The target is a DUF5830 family protein from Halogeometricum.

Target sequence: MDRTERVELGVDLLAHVEADDLSVAEAVDRIETVTTNPTLTREILDAAELRGVIEREGGRILTRRGGTFVRFDSQVVRREGEFTCRRCGAGLSTGHFVRFESGELGPFGSSCIEKVLGRS

Starting minibinder sequence: GEEEEEEEVAAVEAGLSPADKRTFRYIYRMIREAVANGDEEALYIVLRYLKRNPKYLKYFRRGARILREIEGKSDREIRRILREVIRRARRQ

Predicted starting complex, target first:
Amino acid sequence: MDRTERVELGVDLLAHVEADDLSVAEAVDRIETVTTNPTLTREILDAAELRGVIEREGGRILTRRGGTFVRFDSQVVRREGEFTCRRCGAGLSTGHFVRFESGELGPFGSSCIEKVLGRS
Amino acid sequence: GEEEEEEEVAAVEAGLSPADKRTFRYIYRMIREAVANGDEEALYIVLRYLKRNPKYLKYFRRGARILREIEGKSDREIRRILREVIRRARRQ
């Protein structure tokens, strides 16, 4: 996955986070499932802000989210195999992948995909 | 001052591979820019990277101290600490 594709995937992730706002730490926790590169992390945040997906305000990252939640029955694909969760690093026999327009994000365990998307 | 800082950076770089030199310079530049711009977000992102990459963290003693100070703190407290770090660094 090239740099442009990672930036688009990160912006799509932020566009579908269900929480109303995030601290920088909470936003970075989610972006780390896409990339741990600090330059790309900044590019994702900048691109998301430029496109109106987020707003930076006083150390908070306000999401524009709420209207385009992930539909788990059609946008989440489960695959059997041997995976390592991108959020927590745990071994998985079932990987959950979320489909965005820019590509797939995963694998995750079932609880981790909910946390990344802000469902709990 | 600046001359002493340049000597320290040169000494660290002398002990690094070419790839590690580029990464070290990049981290160093990101920190300096974050401080100059008053950018707590950028500083946090770099510190987070250093925490994950201890081979570079050992060359940023102030970074290691800051990471210990913010450990276990709330997001509000972390922001306050980083603002103070930036404020002090700008006065020097």
């Amino acid at each position: 996955m090239d740099r442009t594709e990672r930036v688009e995937l990160g912006v799509d992730l932020l566009a579908h986070v269900e929480a109303d706002d995030l601290s920088v730490a909470e936003a970075v926790d989610r972006i780390e499932t896409v990339t741990t590169n600090p330059t790309l992390t900044r590019e994702i945040l900048d691109a998301a802000e430029l496109r109106g997906v987020i707003e930076r305000e006083g150390g908070r990252i306000l999401t524009r989210r709420g209207g385009t939640f992930v539909r788990f029955d059609s946008q989440v694909v489960r695959r059997e195999g041997e995976f390592t969760c991108r959020r927590c690093g745990a071994g998985l026999s079932t990987g959950h992948f979320v489909r965005f327009e820019s590509g797939e994000l995963g694998p995750f365990g079932s609880s981790c995909i909910e946390k990344v998307l802000g469902r709990s | 001052g600046e001359e002493e800082e340049e000597e320290e950076v040169a000494a660290v770089e002398a002990g690094l591979s070419p790839a590690d030199k580029r990464t070290f310079r990049y981290i160093y530049r990101m920190i300096r820019e974050a401080v100059a711009n008053g950018d707590e977000e950028a500083l946090y992102i770099v510190l987070r990277y250093l925490k994950r990459n201890p081979k570079y963290l050992k060359y940023f003693r102030r970074g290691a101290r800051i990471l210990r100070e913010i450990e276990g703190k709330s997001d509000r407290e972390i922001r306050r600490i980083l603002r103070e770090v930036i404020r002090r660094a700008r006065r020097q």

All structures and binding outcomes described here are computed, not measured.

Problem: Binder Tyr49 rests against target Pro38. What does Tyr49→Lys do?

Solution: The mutant is a far poorer predicted binder than the starting design, which remains the reference until a mutant improves on it. No reliable complex emerges, probably because a flexible, charged lysine cannot cover proline as an aromatic ring does.

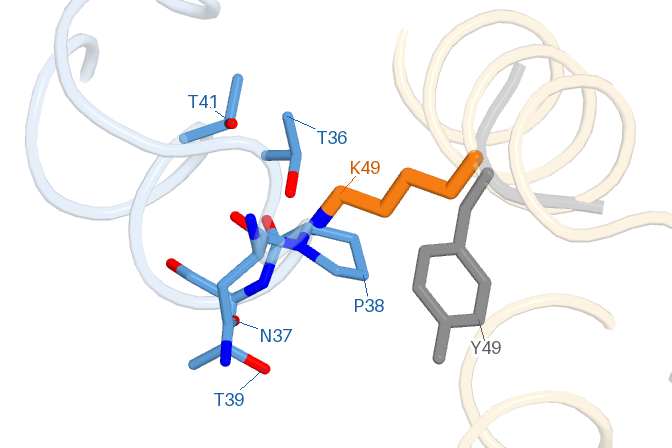
Tyr49→Lys overlaid on the reference pose near target Pro38, with the old side chain gray, the new one orange and target residues blue. Here and below, any dashes link polar atoms that lie close in one sampled model; the text counts only contacts that most of the models share.

Problem: Binder Glu41 touches target Val24 and forms salt bridges with Arg42 and Arg56. How does Glu41→Pro fare?

Solution: It is predicted to weaken binding greatly, leaving the binder's placement uncertain. Proline removes the negative charge and may also distort the helix.

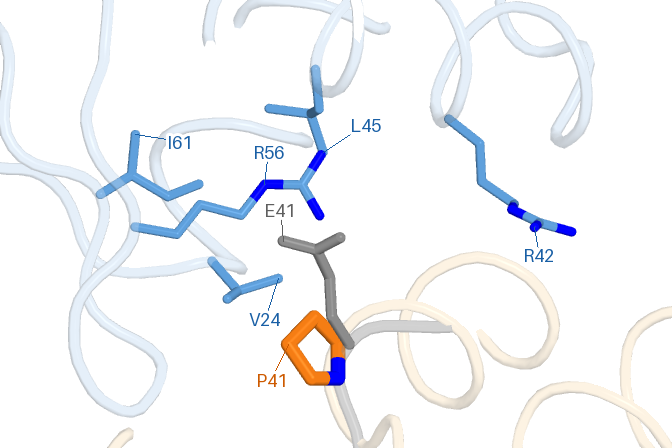
Glu41→Pro beside target Val24, Arg42 and Arg56.

Problem: Binder Tyr44 lies against target Val24 and Ala25, while binder Arg48 touches Val28 and pairs with Asp29 and Glu32. What follows from Tyr44→Lys + Arg48→Lys?

Solution: The pair is computed to be highly unfavorable and gives no trustworthy pose. Losing either the ring or arginine's broad hydrogen-bonding tip could be responsible.

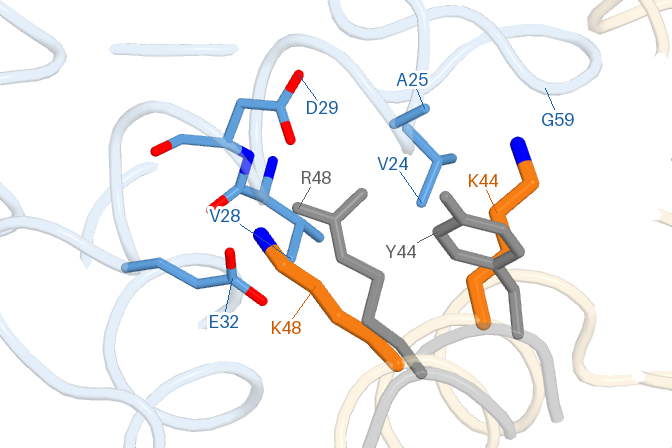
Tyr44→Lys + Arg48→Lys overlaid on the reference pose near target Val24, Ala25, Asp29 and Glu32.

Problem: What if only the ring over target Val24 and Ala25 is replaced, through Tyr44→Arg?

Solution: Predicted binding is much weaker, with no dependable complex. These small nonpolar target residues probably suit an aromatic partner better than a charged one.

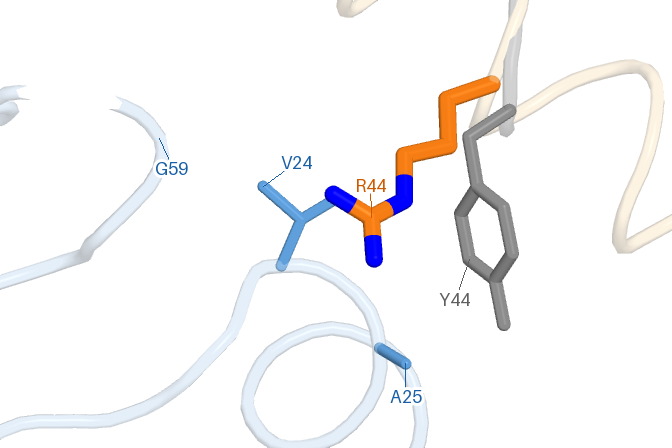
Tyr44→Arg beside target Val24, Ala25 and Gly59.

Problem: Asp39, in a binder loop, makes a salt bridge with target Arg42. What is the effect of Asp39→Tyr?

Solution: This mutant is a much poorer predicted binder and cannot be placed with confidence. Tyrosine is neutral and bulky, so the lost charge pair or crowding may be the cause.

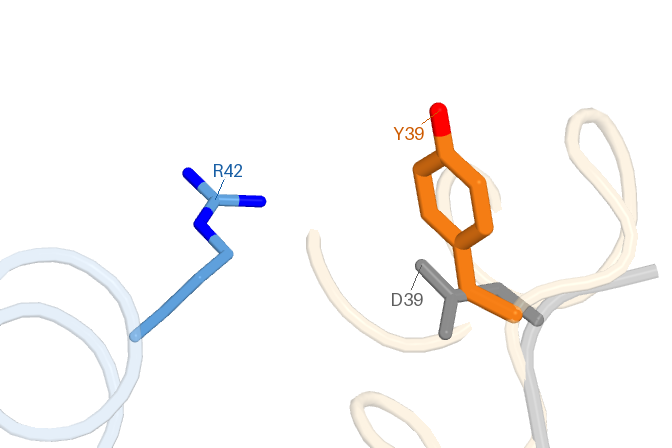
Asp39→Tyr beside target Arg42.

Problem: Binder Arg48 and Arg52 both pair with target Glu32, and Arg48 also reaches Asp29 and Val28. How does Arg48→Phe + Arg52→Met compare with the reference?

Solution: Binding is predicted to weaken sharply, and the pose becomes uncertain. The target's acidic patch presumably needs its positive partners, though neither mutation is isolated here.

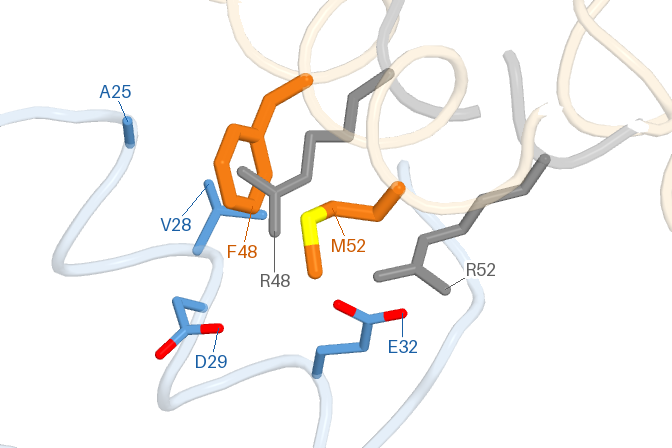
Arg48→Phe + Arg52→Met near target Val28, Asp29 and Glu32.

Problem: Binder Ile45 nestles among target Pro38, Thr41 and Arg42. What happens with Ile45→Met?

Solution: The mutation is computed to be very unfavorable, with no reliable bound arrangement. Both side chains are hydrophobic, which suggests that isoleucine's compact, branched shape matters.

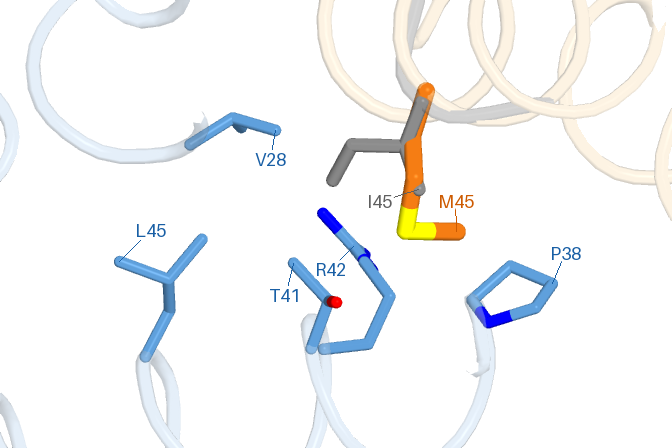
Ile45→Met overlaid on the reference pose among target Pro38, Thr41 and Arg42.

Problem: Binder Asp75 hydrogen-bonds to target Ser23 but sits near the like charge of Glu26. What does Asp75→His bring?

Solution: It yields a far poorer predicted binder whose position is unresolved. Aspartate's fit with Ser23 may outweigh any relief from repulsion.

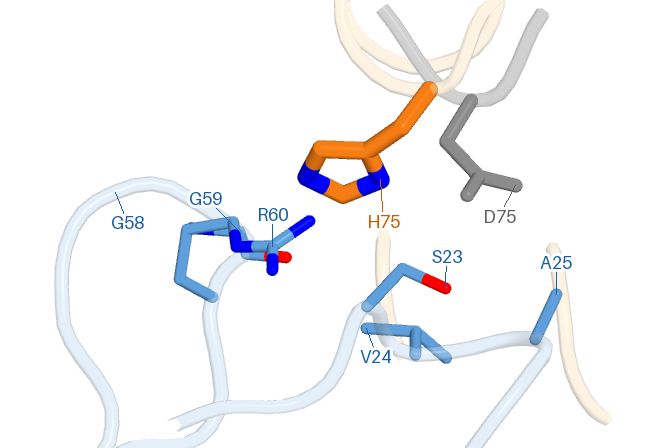
Asp75→His near target Ser23, Gly59 and Arg60.

Problem: Back at the ring against target Pro38, how does the binder respond to Tyr49→Phe?

Solution: The mutation is predicted to strengthen binding, and this mutant becomes the reference. Phe49 still meets Pro38. Taken with the lysine result, this suggests that the ring is what counts, while the hydroxyl may be costly to shield from water.

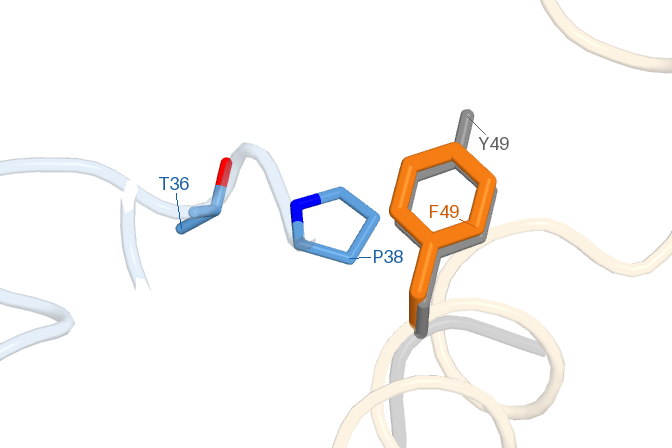
Tyr49→Phe beside target Thr36 and Pro38.

Problem: In this reference, binder Met30 touches target Pro38 and Thr39. What comes of Met30→Leu?

Solution: The mutant is a better predicted binder, so Leu30 is carried forward. Leucine contacts only Pro38, while binder Tyr26 gains hydrogen bonds to target Asn37 and Thr39. The shorter side chain may let its helix settle more suitably.

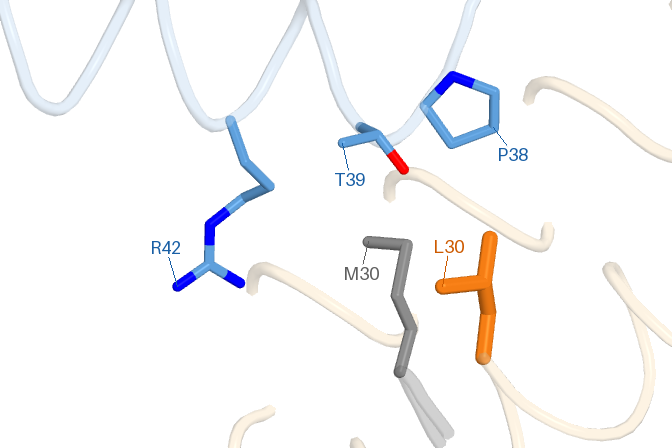
Met30→Leu near target Pro38, Thr39 and Arg42.

Problem: Binder Ala42 abuts target Arg42, and binder Arg52 touches Thr36 while pairing with Glu32. What does Ala42→Ile + Arg52→Lys do?

Solution: Together they are predicted to weaken binding severely, and no credible complex results. Isoleucine might crowd the target arginine, or lysine might reach less well.

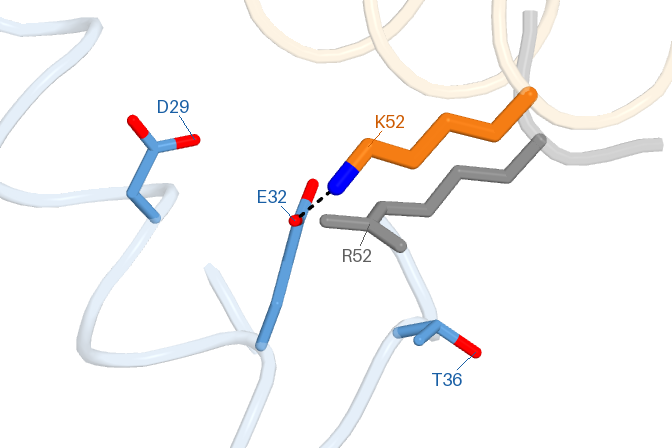
Arg52→Lys near target Asp29, Glu32 and Thr36.

Problem: Binder Gly15 and Gly63 lie in helices and make no lasting contact with the target. How does Gly15→Arg + Gly63→Ala fare?

Solution: The pair is computed to be favorable, and both mutations join the reference. Neither new residue steadily touches the target, so contacts do not explain the gain. Replacing flexible glycines may stabilize the helices, but neither mutation can be credited alone.

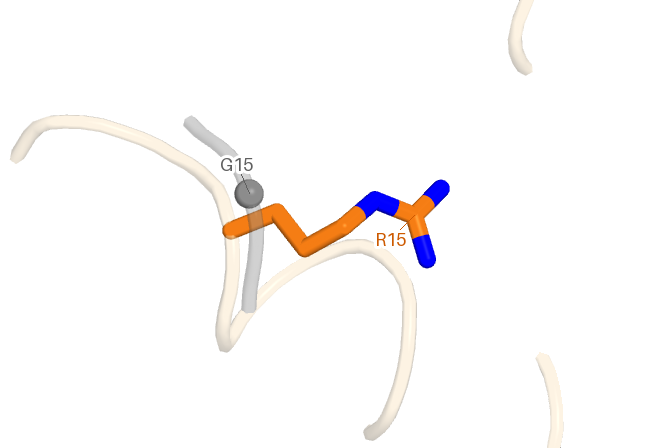
Gly15→Arg, with no target residue near enough to draw.

Problem: Binder Arg48 leans on target Val28 and forms salt bridges with Asp29 and Glu32. What follows from Arg48→Tyr?

Solution: The result is a much poorer predicted binder. Tyrosine touches Ala25, Val28 and Asp29 and hydrogen-bonds to Asp29, which apparently cannot replace the salt bridges. Among other shifts, binder Asp75 loses its hydrogen bond to target Ser23.

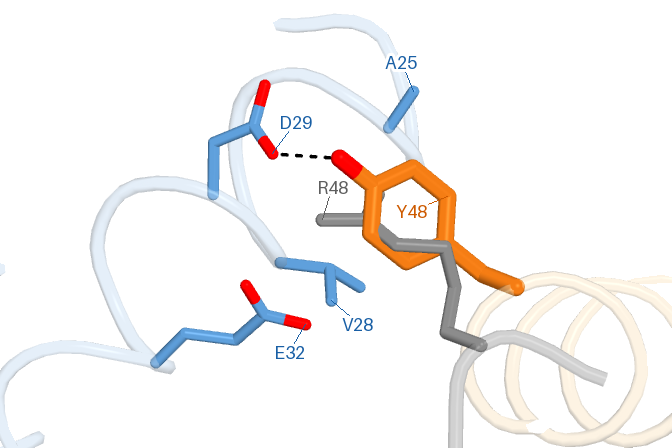
Arg48→Tyr beside target Ala25, Val28, Asp29 and Glu32.

Problem: Binder Arg52 spans target Glu32 and Thr36. What does Arg52→Lys do on its own?

Solution: It is predicted to weaken binding. Lysine keeps the Glu32 salt bridge but misses Thr36, and binder Ile45 loses a contact with target Val28. Arginine's reach therefore seems to matter as well as its charge. The larger loss in the earlier pair suggests that Ala42→Ile adds its own penalty.

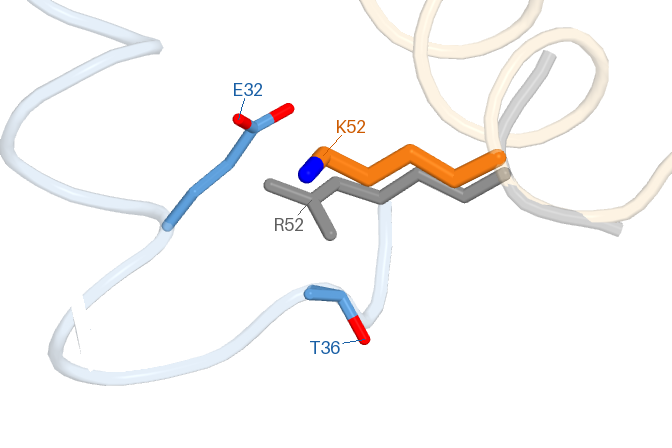
Arg52→Lys beside target Glu32 and Thr36.

Problem: Binder Arg79 rests on Gly59 in a target loop. What happens with Arg79→Met?

Solution: Predicted binding is essentially unchanged, and the reference keeps Arg79. Methionine meets target Val24 instead, while target Arg42 loses its salt bridge with binder Glu41 and its contact with Ile45. The new nonpolar contact may offset those losses.

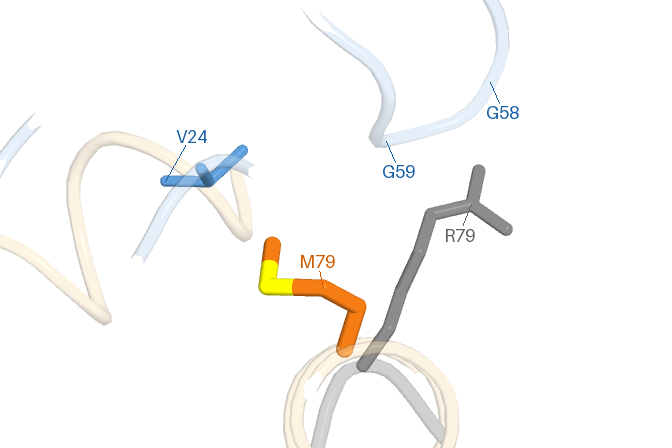
Arg79→Met near target Val24, Gly58 and Gly59.

Problem: Binder Glu41 touches target Val24 and pairs with Arg42 and Arg56, while binder Arg79 meets Gly59. How does Glu41→Arg + Arg79→Lys compare?

Solution: The combination is computed to be strongly unfavorable, with no dependable pose. A positive charge facing the target's arginines is the likelier cause, although the mutations are not separated.

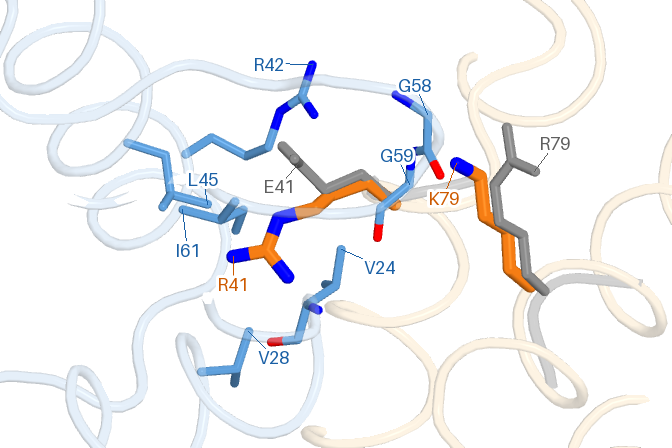
Glu41→Arg + Arg79→Lys overlaid on the reference pose near target Val24, Arg42 and Gly59.

Problem: With the same glutamate facing target Val24, Arg42 and Arg56, what is the effect of Glu41→Ile?

Solution: This mutant is a far poorer predicted binder. Isoleucine touches Val24 and Arg42 but forms no salt bridges, and binder Ile45 loses contact with target Val28. Every replacement tried at position 41 removes the negative charge, which appears to be the key feature.

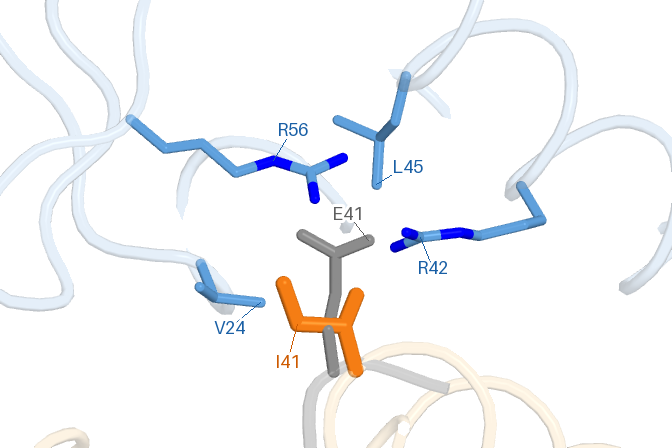
Glu41→Ile beside target Val24, Arg42 and Arg56.

The best design carries Gly15→Arg + Met30→Leu + Tyr49→Phe + Gly63→Ala. It is a far better predicted binder than the start, with a confidently modelled interface.

Final sequence: GEEEEEEEVAAVEARLSPADKRTFRYIYRLIREAVANGDEEALYIVLRFLKRNPKYLKYFRRAARILREIEGKSDREIRRILREVIRRARRQ

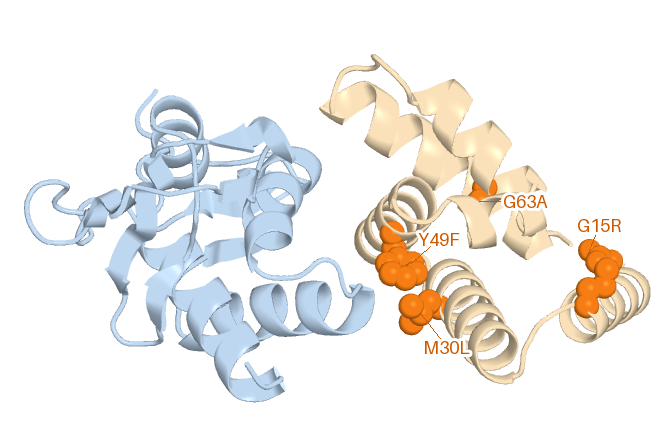
The final complex, with the target pale blue, the binder pale orange and side chains that differ from the start as orange spheres.

The predictions favor a binder whose main contact helix and adjoining loop match the target's charges. Acidic Asp39 and Glu41 face target Arg42, with Glu41 also reaching Arg56, while Arg48 and Arg52 cover the acidic patch of target Asp29 and Glu32.

For packing, they favor binder Leu30, branched Ile45 and aromatic Phe49 around target Pro38, the Tyr44 ring over target Val24 and Ala25, and probably a small residue at binder position 42. At the edges, binder Tyr26 and Asp75 hydrogen-bond to target Thr39 and Ser23, respectively. Binder position 79 tolerates methionine, and replacing the helical glycines at 15 and 63 together is computed to help.

The predictions disfavor neutralizing or reversing the paired charges, exchanging the interface rings for charged side chains, and putting histidine at binder position 75. Even the conservative mutations Ile45→Met and Arg52→Lys are expected to weaken binding.